The antibody Fv covered a surface of a bacterial catechol 2,3-dioxygenase-like lactoylglutathione lyase family enzyme where several loops border a patch of strands bearing aromatic and charged side chains. All structures were computer models, and the effects on binding were predicted from them, not measured.

Target: MLKKLMFVTIYVSDQDRALAFYTEKLGLEKVADNPGPDGRFLTVAASDRSVQIVLWPGDPGQGPVGVAPGPVFIESDDLRKEFDVLRSRGVRFVEPEPLDYAFGVRATALDPDGNRIELRQPKRG

Starting design: VH: QVQLQQPGSELVRPGASVKLSCKASGYTFTGLYMHWVKQRPGQGLEWIGNIQPYNGKTNYNEKFKRKATLTVDTSSNTAYMELSSLTSEDSAVYFCTVAQRKYWGQGTSVTVSS VL: DVVMTQTPLSLPVSLGDQASISCRSSQSIVDGFGYDSLHWYLQKPGQSPKLLIYKADFRESGVPDRFSGSGSGTDFTLKISRVEAEDLGVYFCSQGLVVPVTFGGGTKLEIK

Modelled complex:
Amino acid sequence: MLKKLMFVTIYVSDQDRALAFYTEKLGLEKVADNPGPDGRFLTVAASDRSVQIVLWPGDPGQGPVGVAPGPVFIESDDLRKEFDVLRSRGVRFVEPEPLDYAFGVRATALDPDGNRIELRQPKRG
Amino acid sequence: QVQLQQPGSELVRPGASVKLSCKASGYTFTGLYMHWVKQRPGQGLEWIGNIQPYNGKTNYNEKFKRKATLTVDTSSNTAYMELSSLTSEDSAVYFCTVAQRKYWGQGTSVTVSS
Amino acid sequence: DVVMTQTPLSLPVSLGDQASISCRSSQSIVDGFGYDSLHWYLQKPGQSPKLLIYKADFRESGVPDRFSGSGSGTDFTLKISRVEAEDLGVYFCSQGLVVPVTFGGGTKLEIK
């Protein structure tokens, strides 16, 4: 089933300025900070770490630009089953079937406006 | 719609410098890294480096670190690459590209002629 | 540097054939989201590269569904199910995880 949000992406023009706001003003914790040619993989979370906020370069307050990650990532406990259920309800997907990837199983749903909703089944320990 | 405008060609002499421009529109200029890519005739693509427009910080391919200098002018939404000490090896098409290299300029053909 | 190795270098085809191009990275290019940071481009003579497939298997908007990408970790494939005349040109793969960004050497898709 779809169980919880994993990531929410906020698009920012200045990742350092955003990091300072979310940590120093809002009191969130930095969780990940990995360099890359298009931006840092930079996340913050509240102390329970139930959801990570991704601070990604882009148009502030807007959706993704280019091939930037989608704004919403949702965890499923059985994505292959959930994929079939959602398709029977008329949900469109980018992929013809869920795909194995490094962190488990993934699929990309599309809302009626074409916004990407990233579905993930994490590997079990 | 995202557009990157580059001049079509530059003819330069060996030992000189040239400053190539890339004028951006259709997105928030300070929000995305600007990249530069070299392509010699009949050859593949080489990444030169990138620049973060909001702070001017750069990453260079080590191969180009003493060849290229990347800058931006945020008041005109324009990125620049200066190539120094030009030789025939620098004759190539130079592209600017943004948004994880989805959008590309048309390229500037630089010819270094002795 | 991450080395991107493409094969073949030249791929002669007849129109309507299936085409398959391989790209191998010298190390894993999986990002923090778990996506493979592997992109495919088509470059036609006198033009800039055009993005076809991003993150190994996502088709870019406006790209025909006869193009598909697959693979993970270090081994990736671009397939064209039925080659058309507009598909001819040079194909490049690229990794976008690690500085410097690197490209495969290219595969020229051409008529037999």
């Amino acid at each position: 089933m779809l169980k919880k949000l994993m990531f929410v992406t906020i698009y920012v023009s200045d990742q350092d300025r955003a990091l300072a706001f979310y940590t120093e003003k809002l009191g969130l914790e930095k969780v990940a900070d990995n360099p890359g040619p298009d931006g840092r993989f930079l996340t913050v979370a509240a102390s329970d770490r139930s959801v990570q906020i991704v601070l990604w370069p882009g148009d502030p307050g807007q959706g993704p630009v280019g091939v930037a990650p989608g704004p919403v990532f949702i965890e499923s406990d059985d994505l292959r089953k959930e994929f079939d259920v959602l398709r029977s309800r008329g949900v469109r997907f980018v992929e013809p079937e869920p795909l194995d990837y490094a962190f488990g199983v993934r699929a990309t749903a599309l809302d009626p406006d074409g916004n990407r909703i990233e579905l993930r089944q994490p590997k079990r320990g | 719609q995202v557009q990157l405008q580059q001049p079509g060609s530059e003819l330069v002499r060996p030992g000189a410098s040239v400053k190539l421009s890339c004028k951006a529109s259709g997105y928030t200029f300070t929000g995305l890294y600007m990249h530069w890519v070299k392509q010699r005739p009949g050859q593949g693509l080489e990444w030169i480096g990138n620049i973060q427009p909001y702070n001017g910080k750069t990453n260079y391919n080590e191969k180009f670190k003493r060849k290229a200098t990347l800058t931006v002018d945020t008041s005109s939404n324009t990125a620049y690459m200066e190539l120094s000490s030009l030789t025939s090896e620098d004759s190539a098409v130079y592209f600017c590209t943004v948004a994880q290299r989805k959008y590309w300029g048309q390229g500037t053909s630089v010819t270094v002629s002795s | 540097d991450v080395v991107m190795t493409q094969t073949p270098l030249s791929l002669p085809v007849s129109l309507g054939d299936q085409a398959s191009i391989s790209c191998r990275s010298s190390q894993s290019i999986v990002d923090g989201f778990g996506y493979d940071s592997l992109h495919w481009y088509l470059q036609k003579p006198g033009q800039s590269p055009k993005l076809l497939i991003y993150k190994a298997d996502f088709r870019e908007s406006g790209v025909p569904d006869r193009f598909s990408g697959s693979g993970s970790g270090t081994d990736f494939t671009l397939k064209i199910s039925r080659v058309e005349a507009e598909d001819l040109g040079v194909y490049f793969c690229s990794q976008g995880l690690v500085v410097p960004v690197t490209f495969g050497g290219g595969t020229k898709l051409e008529i037999k």

Numbering is sequential along each chain. Binder residues are marked VH or VL, and all others belong to the target.

## Round 1

VL received asparagine in place of Gly32, lysine in place of Phe33 and proline in place of Gly96. The glycines had made little contact, whereas VL Phe33 lay among Phe7, Phe41, Val54, Pro69 and Phe73.

The variant came out behind the starting design in the prediction. Of that cluster the lysine kept only Phe41, suggesting that a charge suited the hydrophobic pocket poorly, although the other replacements may have contributed.

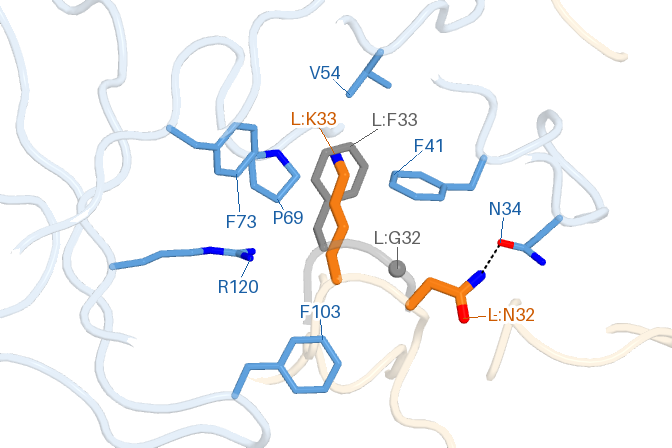
Lysine in place of VL Phe33 and asparagine in place of VL Gly32 near Phe41 and Phe73, with old side chains gray, new ones orange and target residues blue. These views use one predicted model apiece and draw its polar contacts as dashes; the text follows the consensus of the predictions, so the two can differ.

## Round 2

This round put histidine in place of VH Tyr33, leucine in place of VL Phe33 and phenylalanine in place of VL Tyr54. The originals had touched Pro37 to Gly39 and Pro57, the hydrophobic pocket, and Val67, respectively.

The prediction was essentially unchanged. Histidine hydrogen-bonded to the Asp38 backbone, leucine reached the pocket's three phenylalanines, and Val67 stayed covered. Each apparently preserved enough of its predecessor's role.

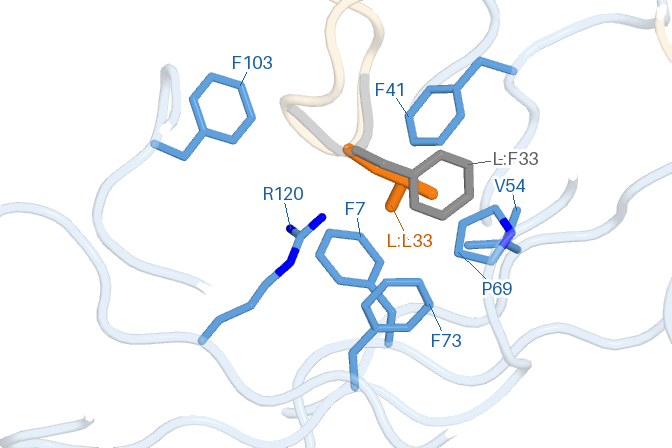
Leucine in place of VL Phe33, with Phe7, Phe41 and Phe73.

## Round 3

VH took threonine in place of Tyr33, asparagine in place of Arg101 and valine in place of Lys102. Tyrosine had lain on the Asp38 loop, arginine had formed a salt bridge with Asp38, and lysine had touched Gly66.

This combination fell far behind, with no reliable modelled pose. Removing both a ring and a countercharge from around Asp38 was a plausible cause.

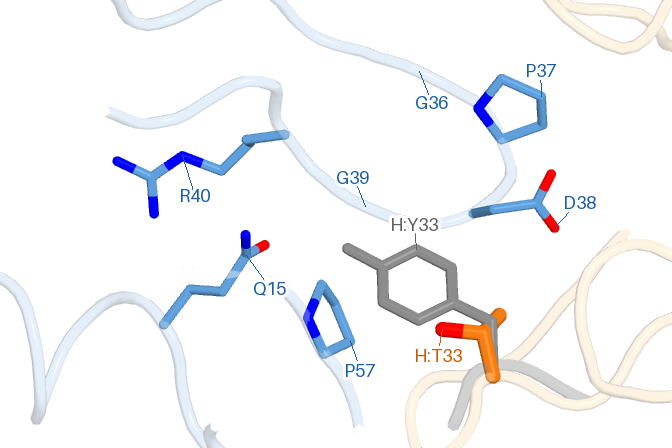
Threonine in place of VH Tyr33, laid onto the earlier design's pose near Pro37 and Asp38.

## Round 4

The sole replacement was glycine in place of VL Tyr35, which had rested against Phe73 and Arg106 and hydrogen-bonded to Glu118 and Arg120.

It came out behind in the prediction. Glycine made no lasting contact, the pose shifted, and neighbouring VL Phe33 lost Phe73. The tyrosine probably steadied this region through its ring and hydroxyl.

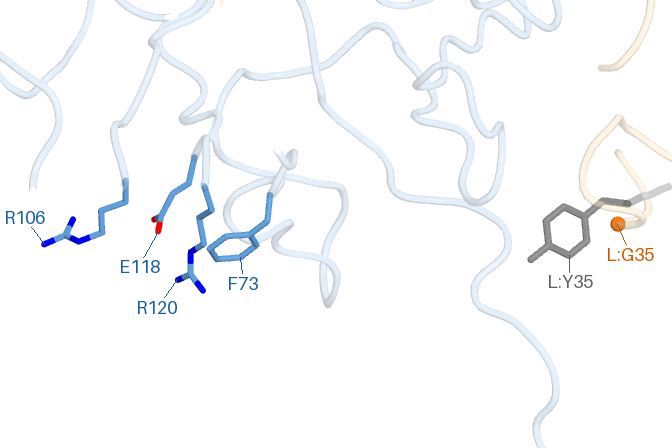
Glycine in place of VL Tyr35, with Phe73, Arg106, Glu118 and Arg120.

## Round 5

Valine was tried in place of VL Lys55, a hydrogen-bond donor to the Val67 backbone.

The two designs came out level. Valine only grazed Arg106, so the lost bond appeared dispensable, perhaps because VH Gln100 also held that backbone.

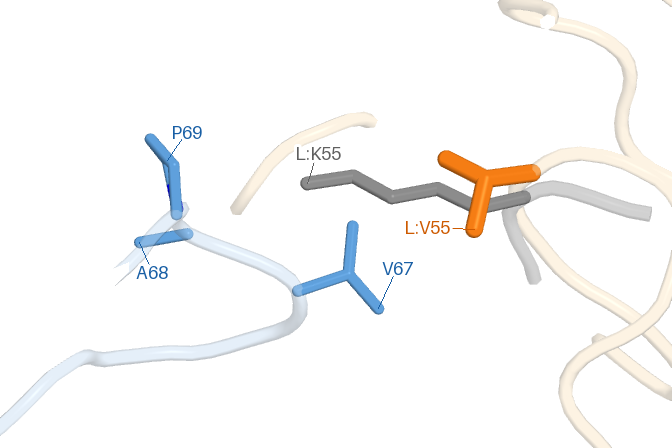
Valine in place of VL Lys55, beside Val67, Ala68 and Pro69.

## Round 6

Serine went in place of VH Gly31, whose backbone had hydrogen-bonded to that of Gly58.

The prediction hardly moved. Serine still bonded to the Gly58 backbone and also touched Ser13, so a small side chain seemed to fit without adding much.

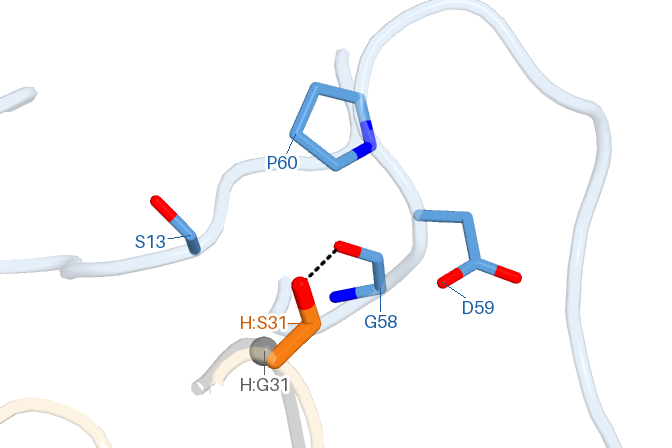
Serine in place of VH Gly31, near Ser13 and Gly58.

## Round 7

The variant carried phenylalanine in place of VH Thr28, glycine in place of VH Lys102 and arginine in place of VL Tyr35. Threonine had hydrogen-bonded to Asp59, lysine had touched Gly66, and tyrosine had bonded to Glu118 and Arg120.

It came out far behind, and its placement was uncertain. Losing the tyrosine and bringing positive charge toward Arg106 and Arg120 could explain part of this.

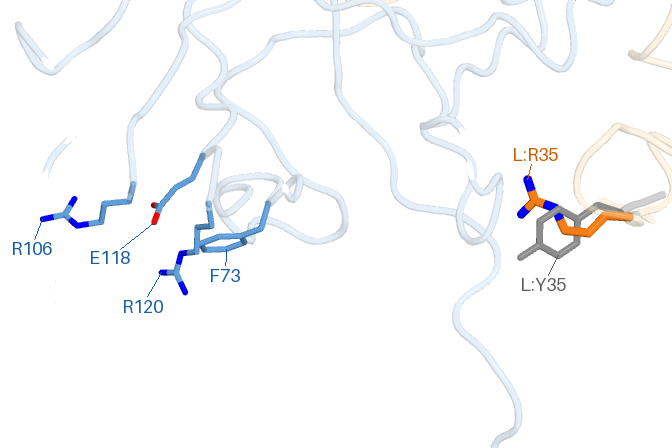
Arginine in place of VL Tyr35, with Arg106, Glu118 and Arg120.

## Round 8

VH received histidine in place of Tyr33, alanine in place of Lys57 and phenylalanine in place of Tyr103. The first had covered the Asp38 loop, while the others had merely brushed Asp16 and Gly66.

The prediction showed no clear difference. Histidine retained only Asp38, alanine made no stable contact, and phenylalanine still brushed Gly66. A smaller ring again seemed sufficient at VH position 33.

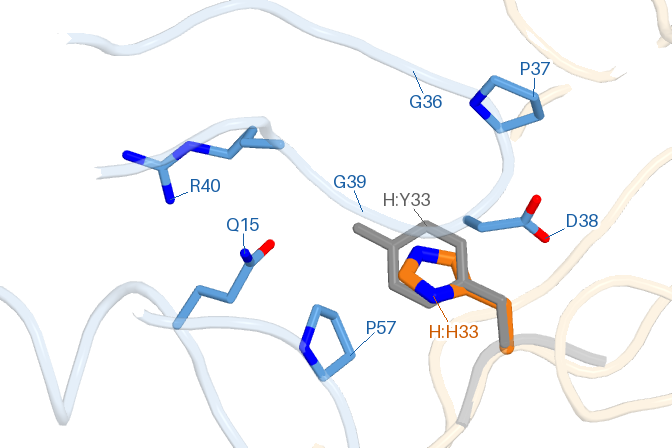
Histidine in place of VH Tyr33, near Pro37, Asp38 and Pro57.

## Round 9

Aspartate was placed in VH in place of Thr30, which had only grazed Ser13.

This came out ahead in the prediction and became the running best. Aspartate made no more contact than threonine. Elsewhere, VH Leu32 reached Pro57 and VH Tyr54 bonded to Asp16, while VL Phe33 lost Phe7 and VL Tyr35 its bond to Arg120. The benefit may have been indirect, through the shape of the VH loop.

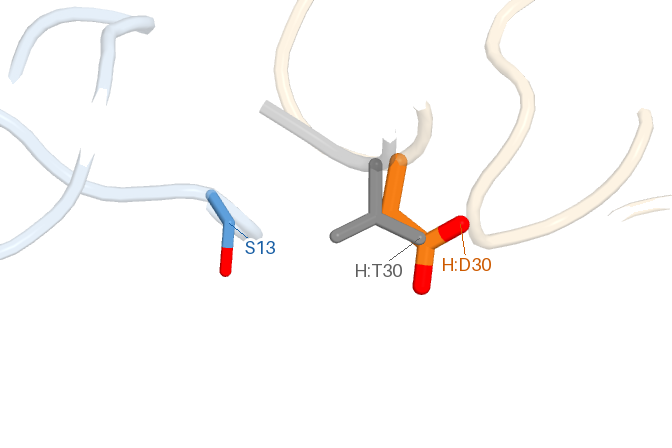
Aspartate in place of VH Thr30, beside Ser13.

## Round 10

The replacements were isoleucine in place of VH Thr28, phenylalanine in place of VH Leu32 and asparagine in place of VL Gly32. Threonine had bonded to Asp59, leucine had touched Pro57 and Val65, and glycine had lain loosely near Phe41.

The running best stayed ahead. Isoleucine lost the side-chain bond to Asp59, phenylalanine added Gly58, and asparagine met Phe41. That asparagine had also fallen behind in round 1, but was never tested alone.

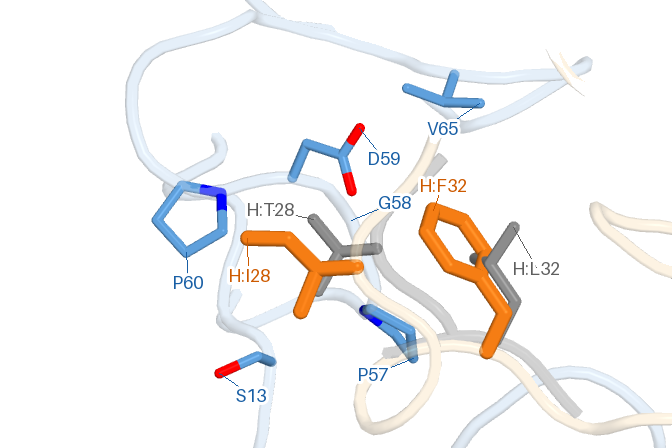
Isoleucine in place of VH Thr28 and phenylalanine in place of VH Leu32, with Pro57, Asp59 and Val65.

## Round 11

Next came arginine in place of VH Thr28, glycine in place of VH Ala99 and glutamate in place of VL Gly34. The originals had, respectively, bonded to Asp59, touched Val65 and skimmed Tyr101 to Phe103.

The trio came out ahead in the prediction, and all three were carried forward. Arginine kept the backbone bond to Asp59, glutamate lay against Phe103, and VH Gln100, next to the new glycine, settled against Ala68. Positive charge near Asp59 may have helped, though no salt bridge appeared and no replacement was isolated.

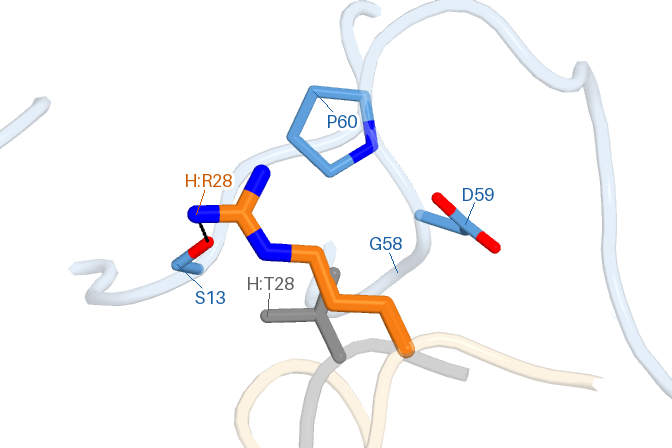
Arginine in place of VH Thr28, near Asp59 and Pro60.

## Round 12

This round combined glutamate in place of VH Tyr33, tyrosine in place of VL Phe33 and arginine in place of VL Tyr35. The old rings had engaged the Asp38 loop, the hydrophobic pocket and the patch around Glu118.

The prediction put it behind the running best. The new tyrosine filled the pocket and bonded to Thr9, but glutamate sat against Asp38 and arginine close to Arg120. Repulsion between like charges probably outweighed any gain.

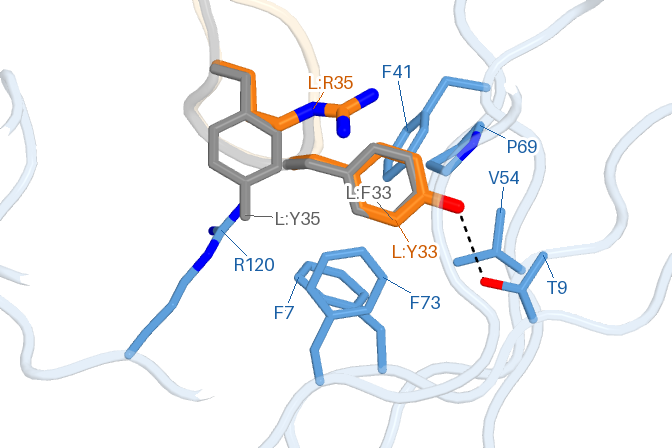
Tyrosine in place of VL Phe33 and arginine in place of VL Tyr35, with Thr9, Phe73 and Arg120.

## Round 13

Glutamate went in place of VH Asp30, lysine in place of VL Glu34 and threonine in place of VL Phe58. Their predecessors had grazed Ser13, touched Phe103 and rested on Arg106.

The result trailed in the prediction. Glutamate made no lasting contact, lysine kept Phe103, and threonine scarcely reached Arg106. Lost packing, or added positive charge near the target's arginines, could have been responsible.

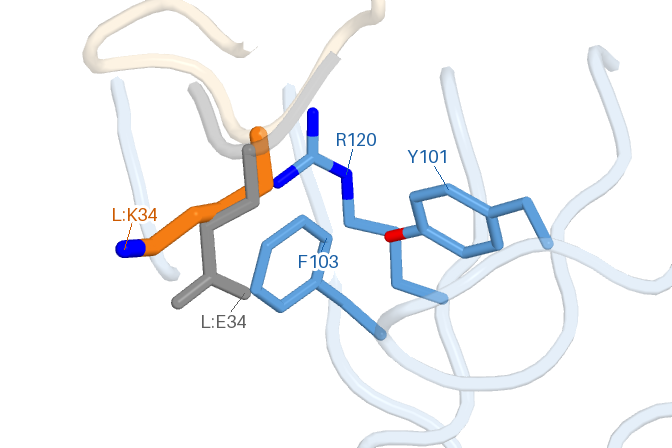
Lysine in place of VL Glu34, with Tyr101, Phe103 and Arg120.

## Round 14

Valine was introduced in place of VL Leu97, which had lightly touched Pro35 to Pro37.

The variant came out behind. Valine made the same faint contacts, while VL Phe33 exchanged Phe7 for Trp56 and VH Arg28 approached the like-charged Arg17. These distant shifts gave no clear explanation.

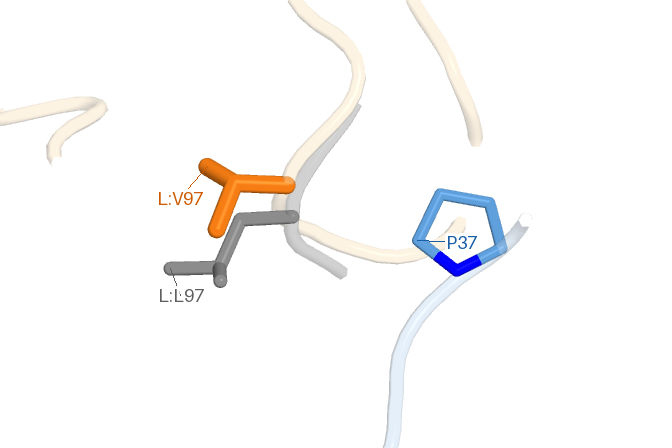
Valine in place of VL Leu97, beside Pro37.

## Round 15

The design took leucine in place of VH Asp30, tryptophan in place of VL Phe58 and isoleucine in place of VL Leu97. Phenylalanine had rested on Arg106, and the others had skirted Ser13 and the Pro37 loop.

It landed far behind in the prediction. Tryptophan extended to Thr108 and Arg116, while VL Tyr35 lost Tyr101. The contacts explained little, but the variant gave up both the aspartate favored in round 9 and the leucine favored in round 14.

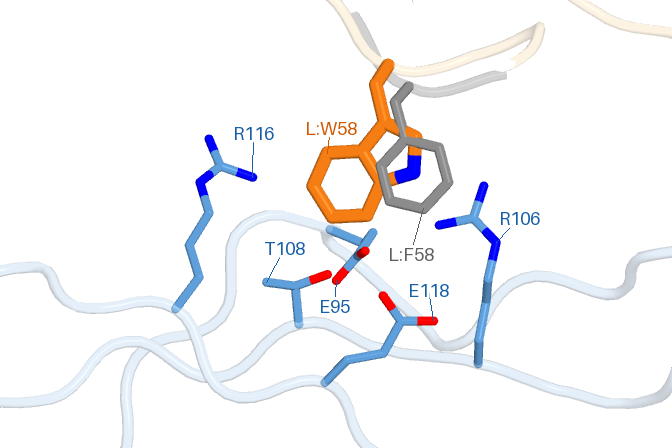
Tryptophan in place of VL Phe58, with Arg106, Thr108 and Arg116.

## Round 16

Threonine returned in place of VH Asp30, together with arginine in place of VH Tyr33 and glutamate in place of VL Phe58. The outgoing residues had been near Ser13, on the Asp38 loop and against Arg106.

The running best remained far ahead, and the variant could not be placed with confidence. Although the new charges looked complementary to Asp38 and Arg106, they apparently did not make up for losing two rings and the aspartate.

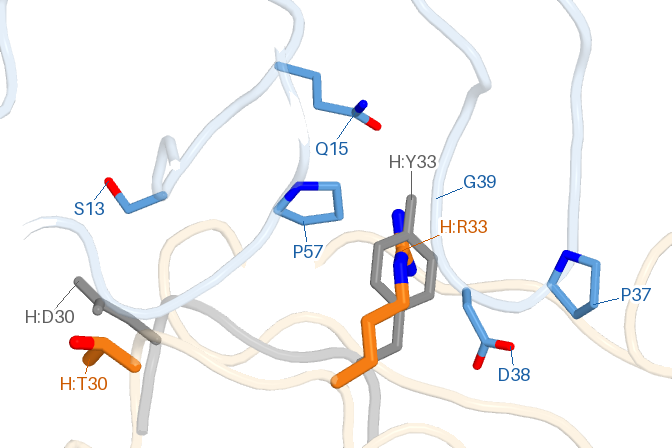
Arginine in place of VH Tyr33 and threonine in place of VH Asp30, with Ser13, Pro37 and Asp38.

## Round 17

The replacements were lysine in place of VH Tyr27, valine in place of VH Tyr54 and histidine in place of VL Phe58. The first tyrosine had brushed Asp59 and Val65, the second had touched Asp14 and bonded to Arg17, and phenylalanine had rested on Arg106.

Together they came out ahead in the prediction and were kept. Lysine reached Gln62, valine touched Ser13, and histidine both packed against and hydrogen-bonded to Arg106. The VH loop also gained backbone bonds to Gln62 and Asp59. A small polar ring plausibly suited Arg106, though the credit could not be divided.

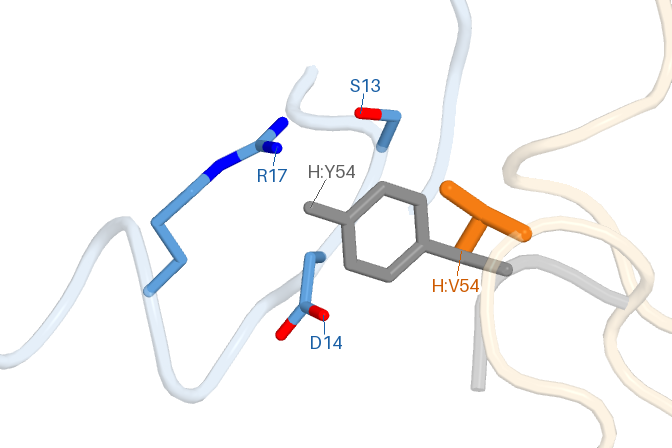
Valine in place of VH Tyr54, with Ser13, Asp14 and Arg17.

## The best design

The round 17 design was the best overall, far ahead of the start in the prediction and with a confidently modelled interface. Its new residues were Lys27, Arg28, Asp30, Val54 and Gly99 in VH, and Glu34 and His58 in VL.

Final design: VH: QVQLQQPGSELVRPGASVKLSCKASGKRFDGLYMHWVKQRPGQGLEWIGNIQPVNGKTNYNEKFKRKATLTVDTSSNTAYMELSSLTSEDSAVYFCTVGQRKYWGQGTSVTVSS VL: DVVMTQTPLSLPVSLGDQASISCRSSQSIVDGFEYDSLHWYLQKPGQSPKLLIYKADHRESGVPDRFSGSGSGTDFTLKISRVEAEDLGVYFCSQGLVVPVTFGGGTKLEIK

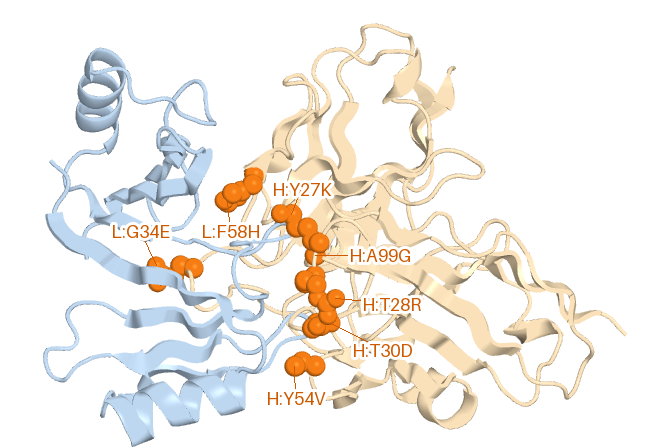
The final complex, with the target pale blue, the binder pale orange and side chains differing from the start as orange spheres.

The predictions favored a hydrophobic side chain at VL position 33 in the pocket around Phe41 and Phe73, and tyrosine at VL position 35 facing Glu118 and Arg120. Arg106 was paired with VL Asp57 and a modest ring at VL position 58. The Pro37 and Asp38 loop was held by a ring at VH position 33, supported by VH His35 and Arg101, while VH Gln100 bonded to the backbone of Val67 and Ala68.

Around this core, single replacements favored aspartate at VH position 30 and leucine at VL position 97, while the other gains came only in groups. The predictions argued against removing the central rings, placing charge in the hydrophobic pocket, or setting like charges against Asp38 and Arg120, and extra contacts alone did not reliably bring a design ahead.